# Reshaping an antibody Fv against an archaeal thioredoxin

The surface this antibody covers is strongly acidic: a stretch of β-sheet, a neighbouring helix and nearby loops, all studded with aspartates and glutamates. It belongs to the thiol reductase thioredoxin from Halobacteriales. Every structure and outcome here reflects a computational model's view of the interface, and none is a laboratory measurement.

Target: MSVSLMDFHADWCGPCKTQDPILDELKNDWGDRFDLEKVNVDEEQDVANEYQVRSLPTLIVENDDGVVERFVGVTQREDIEDALERAGA

Starting Fv: VH: EVKLVESGGGLVQPGGSRKLSCAASGFTFRRYVMAWVRQAPGKGPEWVAFILRMLGITYYADTVTGRFTISRENAKNTLYLEMSSLRSEDTAMYYCARRGPGDTYGKILDYWGQGTSVTVSS VL: DVVMTQTPLSLPVSLGDQASISCRSSQSLLTSSGNTFLHWYLQKPGQSPKLLIYKVSNRFSGVPDRFSGSGSGTDFTLKISRVEAEDLGVYFCSQSSYIPITFGGGTKLEIK

Folding the sequences together gives this model.
């Protein structure tokens, strides 16, 4: 079961900068247990639309079966970890 | 190593049909937008279609809309192109290509397969 | 659709020469996000295109530093500082700022 965490962001998004260190620490601690993917909505508008991302930051936890969890707004590490475990990470 | 292997090409009569396949390996297939690109002899490449990730939203070039269908099976790491109402101008090498991930590569086709040839001739 | 025009169509060189290939787009490739999605590919004989340069000037993984890209707006250039035998083939520029993505007709780099 492959697990990914998608971080939808943009250069103009202030709250995304608050989210970034939380994700960096999480990825450092969890390592290869999941893939961290940063999606710039100004560069990949079609992917952002596919996932119906309407505000930033938005985090999506996804595995081989589909979307497991969606978070809108700055999200704390504990909530992300719970979603990653439910996805099979 | 990223690897894309196309198959299913060959000689087809005008008005005929053909289904191409692309086997992907070396990356998490479901995370990538995938494309078909074709290249007629002596010409530059021509984009044919995109298919997005999990929901499989599709985009087509005007030259193939209504005749070609792109699809994917993420569980099998396989991309498809169903072609119908084939014309002589569809004669080309058909490449499977991956669109680069994340915010670095956005809209670039970073890896291409070796291609499979489709010849439409009477 | 954005038309990509390459010059020259054929570029004969001696090994060790500097080579320069031009690509012009029918409209500006600068997007509202400030990105310019102009790319270069090399297609060696009997092979598929391989990415060399993305977003004007960034070398793709494994591409030697003798390759460089530059330009803005509608005018772009690929330079090879010292041509080697492995560099021979057909070079294509491509834009992905707009759908449909489009490619140039190619520039054949060959031994004179």

Numbering is sequential along each chain rather than following an antibody scheme. Antibody residues carry VH or VL, and numbered residues without a prefix belong to the target. Each mutation is made on the running best and compared with it.

## Round 1: VL K55H

VL Lys55, in CDR-L2, forms a salt bridge with Glu43 on a target loop. Histidine is predicted to be harmless here, and the running best stays as it is. VL His55 holds no steady contact, while VH Met54 gains packing against Tyr51. The salt bridge seems dispensable, perhaps because other VL residues also engage Glu43.

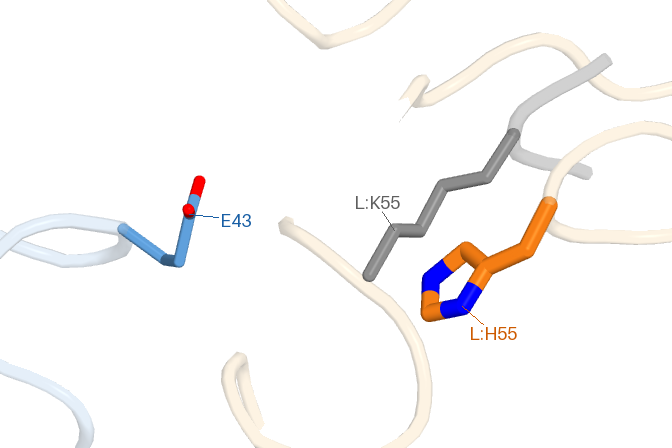
VL K55H beside Glu43, with the old side chain in gray, the new one in orange and the target in blue. Only one of the repeated predictions is pictured each time, with dashes for its possible hydrogen bonds; a bond that most other predictions lack is treated as absent in the text.

## Round 2: VH G102R

The backbone of VH Gly102, in CDR-H3, hydrogen-bonds to Glu44. With arginine, the design ranks far lower. No reliable binding mode emerges, so we can only infer that the loop needs glycine's small size or flexibility, however attractive a positive charge looks.

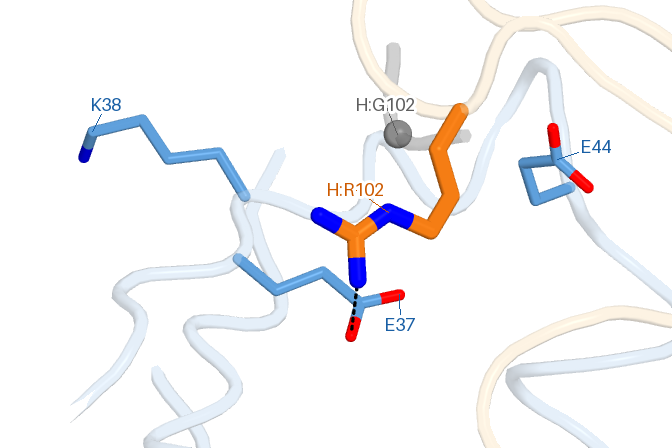
VH G102R with Glu37, Lys38 and Glu44.

## Round 3: VH R53W

In CDR-H2, VH Arg53 pairs with Glu37 on the sheet and hydrogen-bonds through its backbone to Glu50 on the helix. Tryptophan is predicted to impair binding severely. The model cannot place this antibody with confidence; a rigid, neutral ring is presumably a poor substitute for a long, charged side chain.

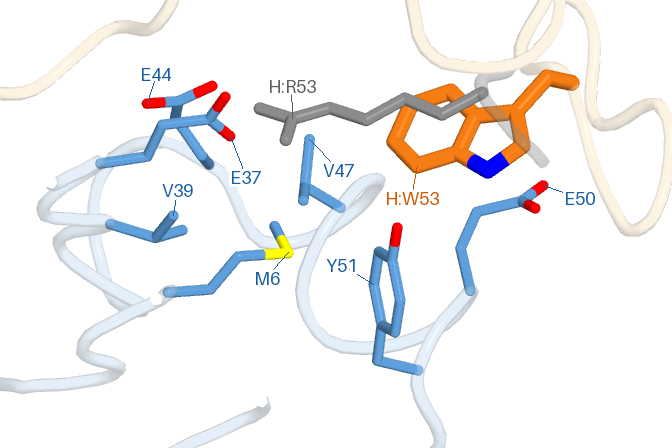
VH R53W among Met6, Glu37, Val39, Glu44, Val47, Glu50 and Tyr51.

## Round 4: VL S33T

VL Ser33, in CDR-L1, rests against Asp42. Threonine is predicted to improve binding and enters the running best. It touches the same residue, so the contacts do not explain the gain, though the extra methyl group may steady the loop.

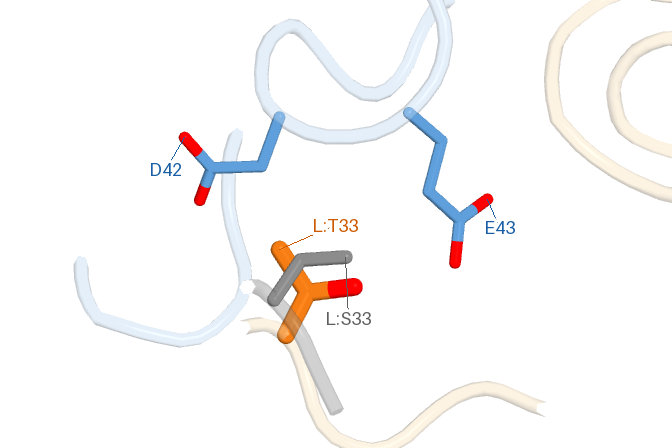
VL S33T next to Asp42 and Glu43.

## Round 5: VH G106I

VH Gly106, in CDR-H3, has no lasting contact with the target. The isoleucine variant ranks about level with the running best and is not kept. It packs against Glu43 and Glu44, and VH Met54 now reaches Val67. There is apparently room here, but little reward for laying hydrocarbon against acidic residues.

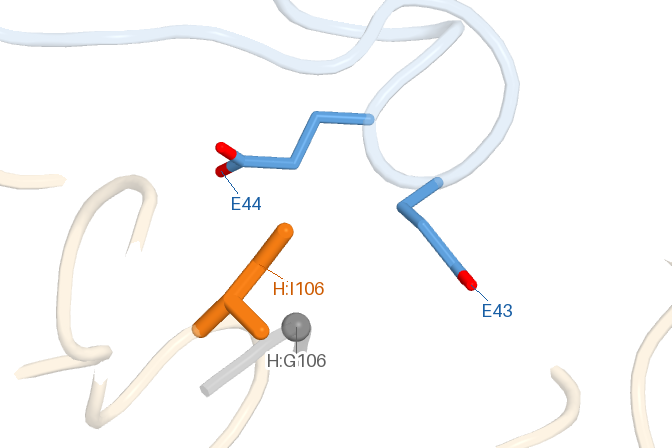
VH G106I with Glu43 and Glu44.

## Round 6: VH R99H

From the base of CDR-H3, VH Arg99 forms salt bridges with Glu44 and Asp46. The predicted effect of histidine is strongly negative, and the complex has no dependable pose. Being shorter and mostly uncharged, histidine probably cannot span these carboxylates.

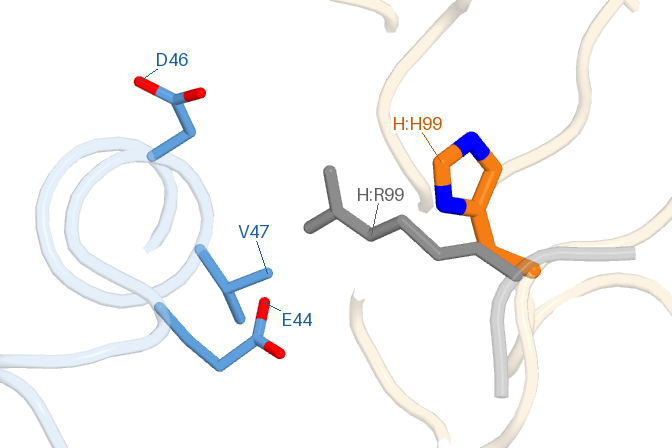
VH R99H near Glu44, Asp46 and Val47.

## Round 7: VL N35L

VL Asn35, in CDR-L1, donates a hydrogen bond to Glu43. With leucine, predicted affinity is lower. The new side chain lies against Asp42 and Glu43, and VL Lys55 regains its salt bridge to Glu43. Neither seems to make up for losing the amide, since leucine has the size but no donor group.

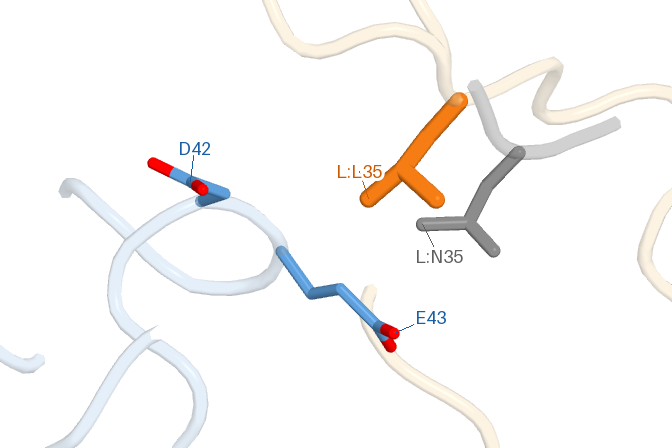
VL N35L beside Asp42 and Glu43.

## Round 8: VH R53N

Asparagine now replaces VH Arg53, the partner of Glu37 and Glu50. This is predicted to be very harmful. The antibody shifts on the target, VH Asn53 hydrogen-bonds to Gln45 instead, and VH Arg30 loses its bonds to Ser2 and Ser4. The arginine's reach and charge may help position the whole Fv.

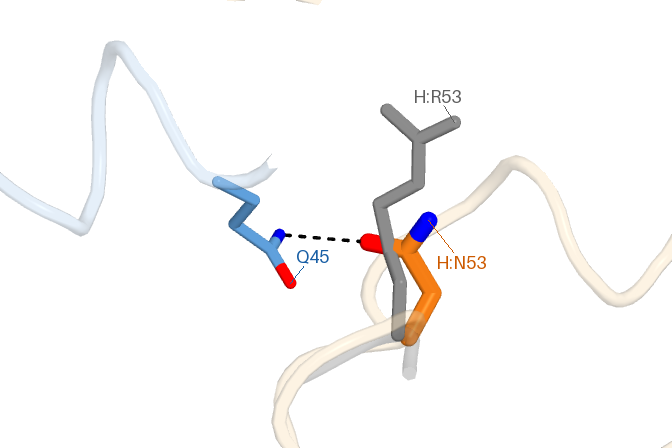
VH R53N and Gln45, with the previous binder superimposed on the new pose.

## Round 9: VH R30Q

VH Arg30, in CDR-H1, hydrogen-bonds to Ser2 and Ser4, packs against Glu62 and Asn63, and forms salt bridges with Glu62 and Asp64. Glutamine ranks lower. It manages only a hydrogen bond to Asp64, while VH Arg31 turns to the Ser2 backbone and loses its salt bridge with Glu37. A neutral amide apparently does only part of the guanidinium group's job.

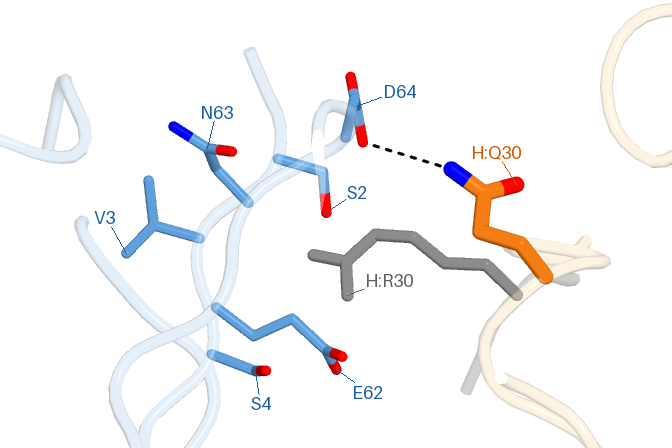
VH R30Q with Ser2, Val3, Ser4, Glu62, Asn63 and Asp64.

## Round 10: VL I101P

VL Ile101, in CDR-L3, makes no steady contact with the target. The predicted effect of proline is positive, so it joins VL S33T in the running best. Proline does not engage the target either, which leaves the gain unexplained by contacts. It may stiffen CDR-L3 in a useful shape.

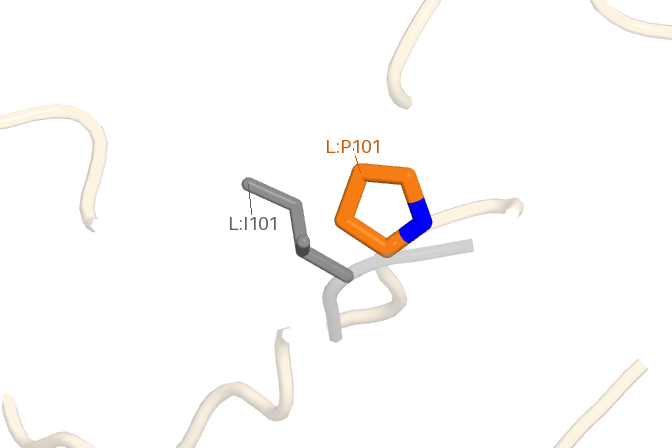
VL I101P, with no target residue near enough to be drawn.

## Round 11: VL N35L

The same leucine mutation is made with VL S33T/I101P in place, where VL Asn35 still hydrogen-bonds to Glu43. It is again predicted to impair binding. Leucine merely packs against Glu43, which gains bonds from VL Lys55 and the VH Gly106 backbone but loses those from VL Thr33 and VH Lys107. Both backgrounds point to the value of a polar side chain here.

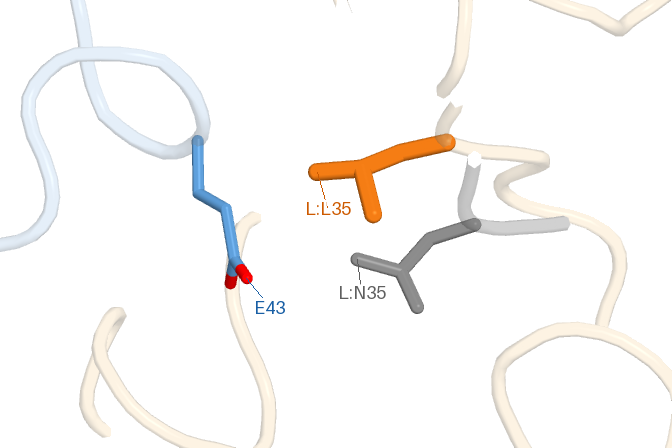
VL N35L beside Glu43.

## Round 12: VH I57R

VH Ile57, in CDR-H2, packs against Glu50. Arginine gives a lower predicted affinity. It only grazes Asn49 and Glu50, although VH Arg53 picks up a salt bridge with Glu62. The likely cost is giving up snug packing for a charge that finds no firm partner.

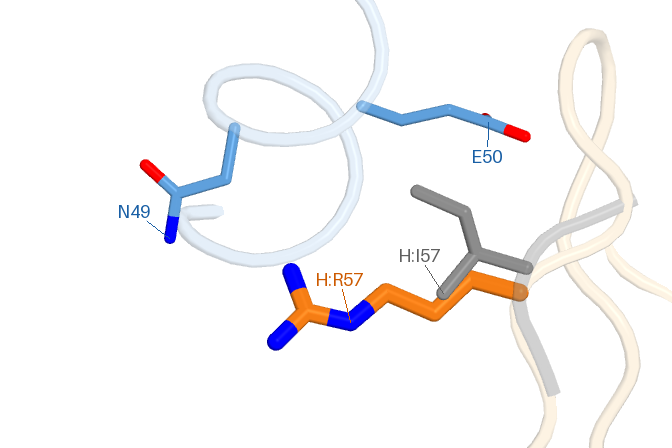
VH I57R near Asn49 and Glu50.

## Round 13: VH R31L

In CDR-H1, VH Arg31 lies against Asp35 and pairs with both Asp35 and Glu37. The leucine variant ranks far lower. It packs against Ser4 and Asp35, VH Thr28 gains a hydrogen bond to Asp35, and VH Asp103 touches Asn40. These contacts seem a poor exchange for a positive charge on this acidic strand.

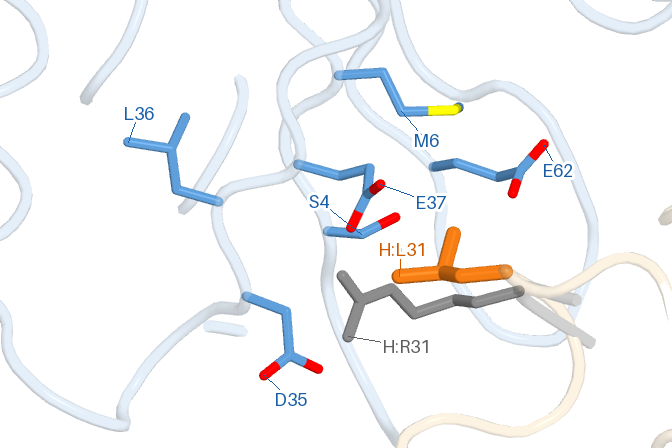
VH R31L among Ser4, Met6, Asp35, Leu36, Glu37 and Glu62.

## Round 14: VH L52Y

VH Leu52, in CDR-H2, sits against Asp46 and Glu50 on the helix. Tyrosine is predicted to be very harmful. It keeps that packing and even adds a hydrogen bond to Asp46, but VH Tyr59 loses touch with Asp46 and VH Lys107 with Glu44. The ring may crowd its neighbours, though the contacts hardly account for so large a drop.

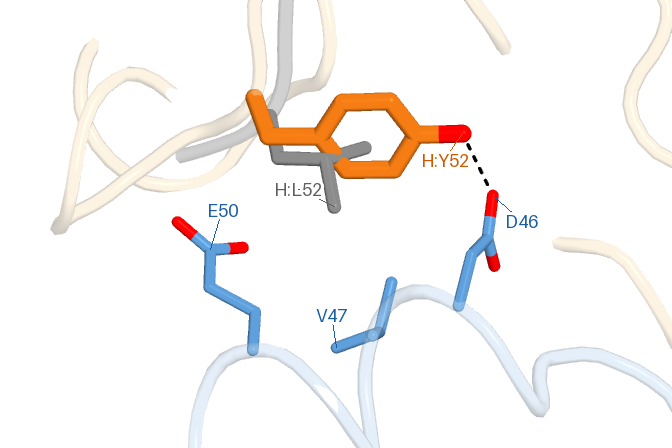
VH L52Y with Asp46, Val47 and Glu50.

## Round 15: VH R30T

Threonine takes the place of VH Arg30, which engages Ser2, Ser4, Glu62, Asn63 and Asp64. Predicted affinity is much lower. VH Thr30 keeps no steady contact, and VH Arg31 moves toward Ser2 and Ser4, giving up its packing against Asp35. Glutamine still reached Asp64 and cost less, which suggests that length matters as well as charge.

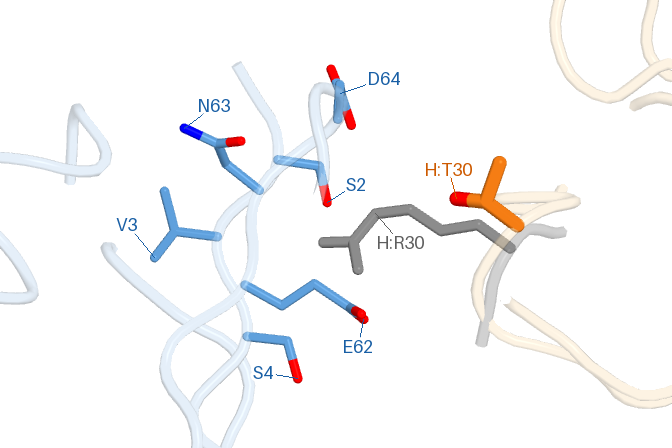
VH R30T with Ser2, Val3, Ser4, Glu62, Asn63 and Asp64.

## Round 16: VH P101R

VH Pro101, in CDR-H3, only brushes Glu44. Arginine is predicted to improve binding greatly and is carried into the running best. It forms salt bridges with Asp35 and Glu37. VH Arg31 releases Glu37 and hydrogen-bonds to Ser4 and the Val3 backbone, while VH Asp103 regains its backbone pairing with Lys38. The gain probably comes from sharing the work: the new arginine covers Glu37 and frees VH Arg31 to engage the adjacent strand.

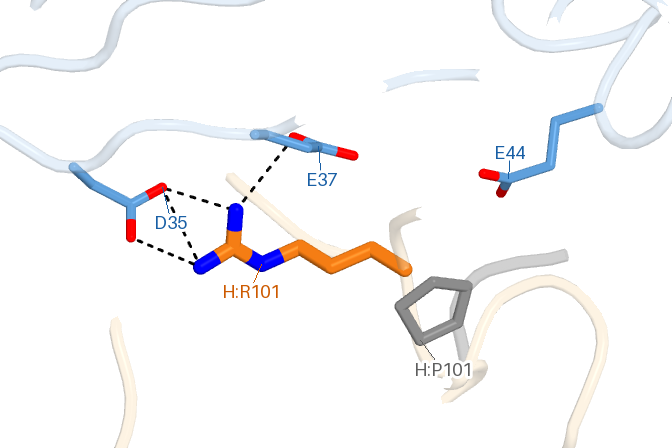
VH P101R with Asp35, Glu37 and Glu44.

## Round 17: VH R53Q

VH Arg53 still bonds to Glu37 and Glu50 when it is mutated to glutamine. The design ranks lower. VH Gln53 only packs against Tyr51, and VH Arg30 loses its bonds to Ser2 and Ser4 as VH Arg31 takes over Ser2. The penalty is milder than for tryptophan or asparagine, perhaps because glutamine is closer in shape or because VH Arg101 now also holds Glu37.

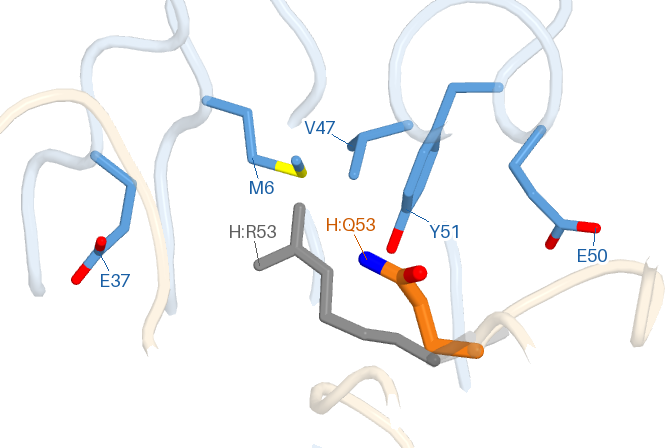
VH R53Q among Met6, Glu37, Val47, Glu50 and Tyr51.

## The final design

The best design overall combines VL S33T/I101P with VH P101R. It ranks far higher than the starting Fv, and its interface is predicted with confidence.

Final Fv: VH: EVKLVESGGGLVQPGGSRKLSCAASGFTFRRYVMAWVRQAPGKGPEWVAFILRMLGITYYADTVTGRFTISRENAKNTLYLEMSSLRSEDTAMYYCARRGRGDTYGKILDYWGQGTSVTVSS VL: DVVMTQTPLSLPVSLGDQASISCRSSQSLLTSTGNTFLHWYLQKPGQSPKLLIYKVSNRFSGVPDRFSGSGSGTDFTLKISRVEAEDLGVYFCSQSSYIPPTFGGGTKLEIK

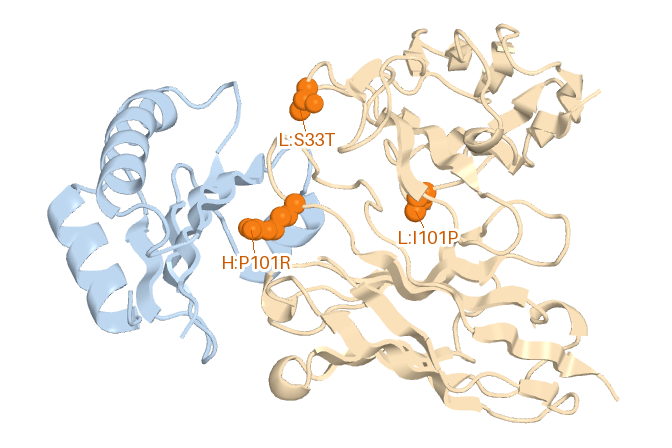
The final complex, with the target in pale blue, the binder in pale orange and the changed side chains as orange spheres.

## What this target wants from a binder

The predictions favor arginines placed where they can reach the target's carboxylates: VH Arg30 at Glu62 and Asp64, VH Arg31 at Asp35, VH Arg53 at Glu37, VH Arg99 at Glu44 and Asp46, and VH Arg101 at Asp35 and Glu37. Every replacement tried at the first four ranks lower, and adding the last gives the largest predicted gain.

Against the helix, the preference is for aliphatic packing from VH Leu52 and VH Ile57, alongside CDR-H2 backbone bonds to Glu50. Around Asp42 and Glu43, it is for small polar side chains, VL Thr33 and VL Asn35. Glycine is favored at VH 102 and, probably indirectly, proline at VL 101, while VL 55 and VH 106 tolerate the changes tried.

The predictions argue against adding arginine merely because the surface is acidic, as at VH 57 and VH 102. They also disfavor bulky rings at VH 52 and VH 53, and trading a salt bridge or hydrogen bond for leucine packing at VH 31 or VL 35.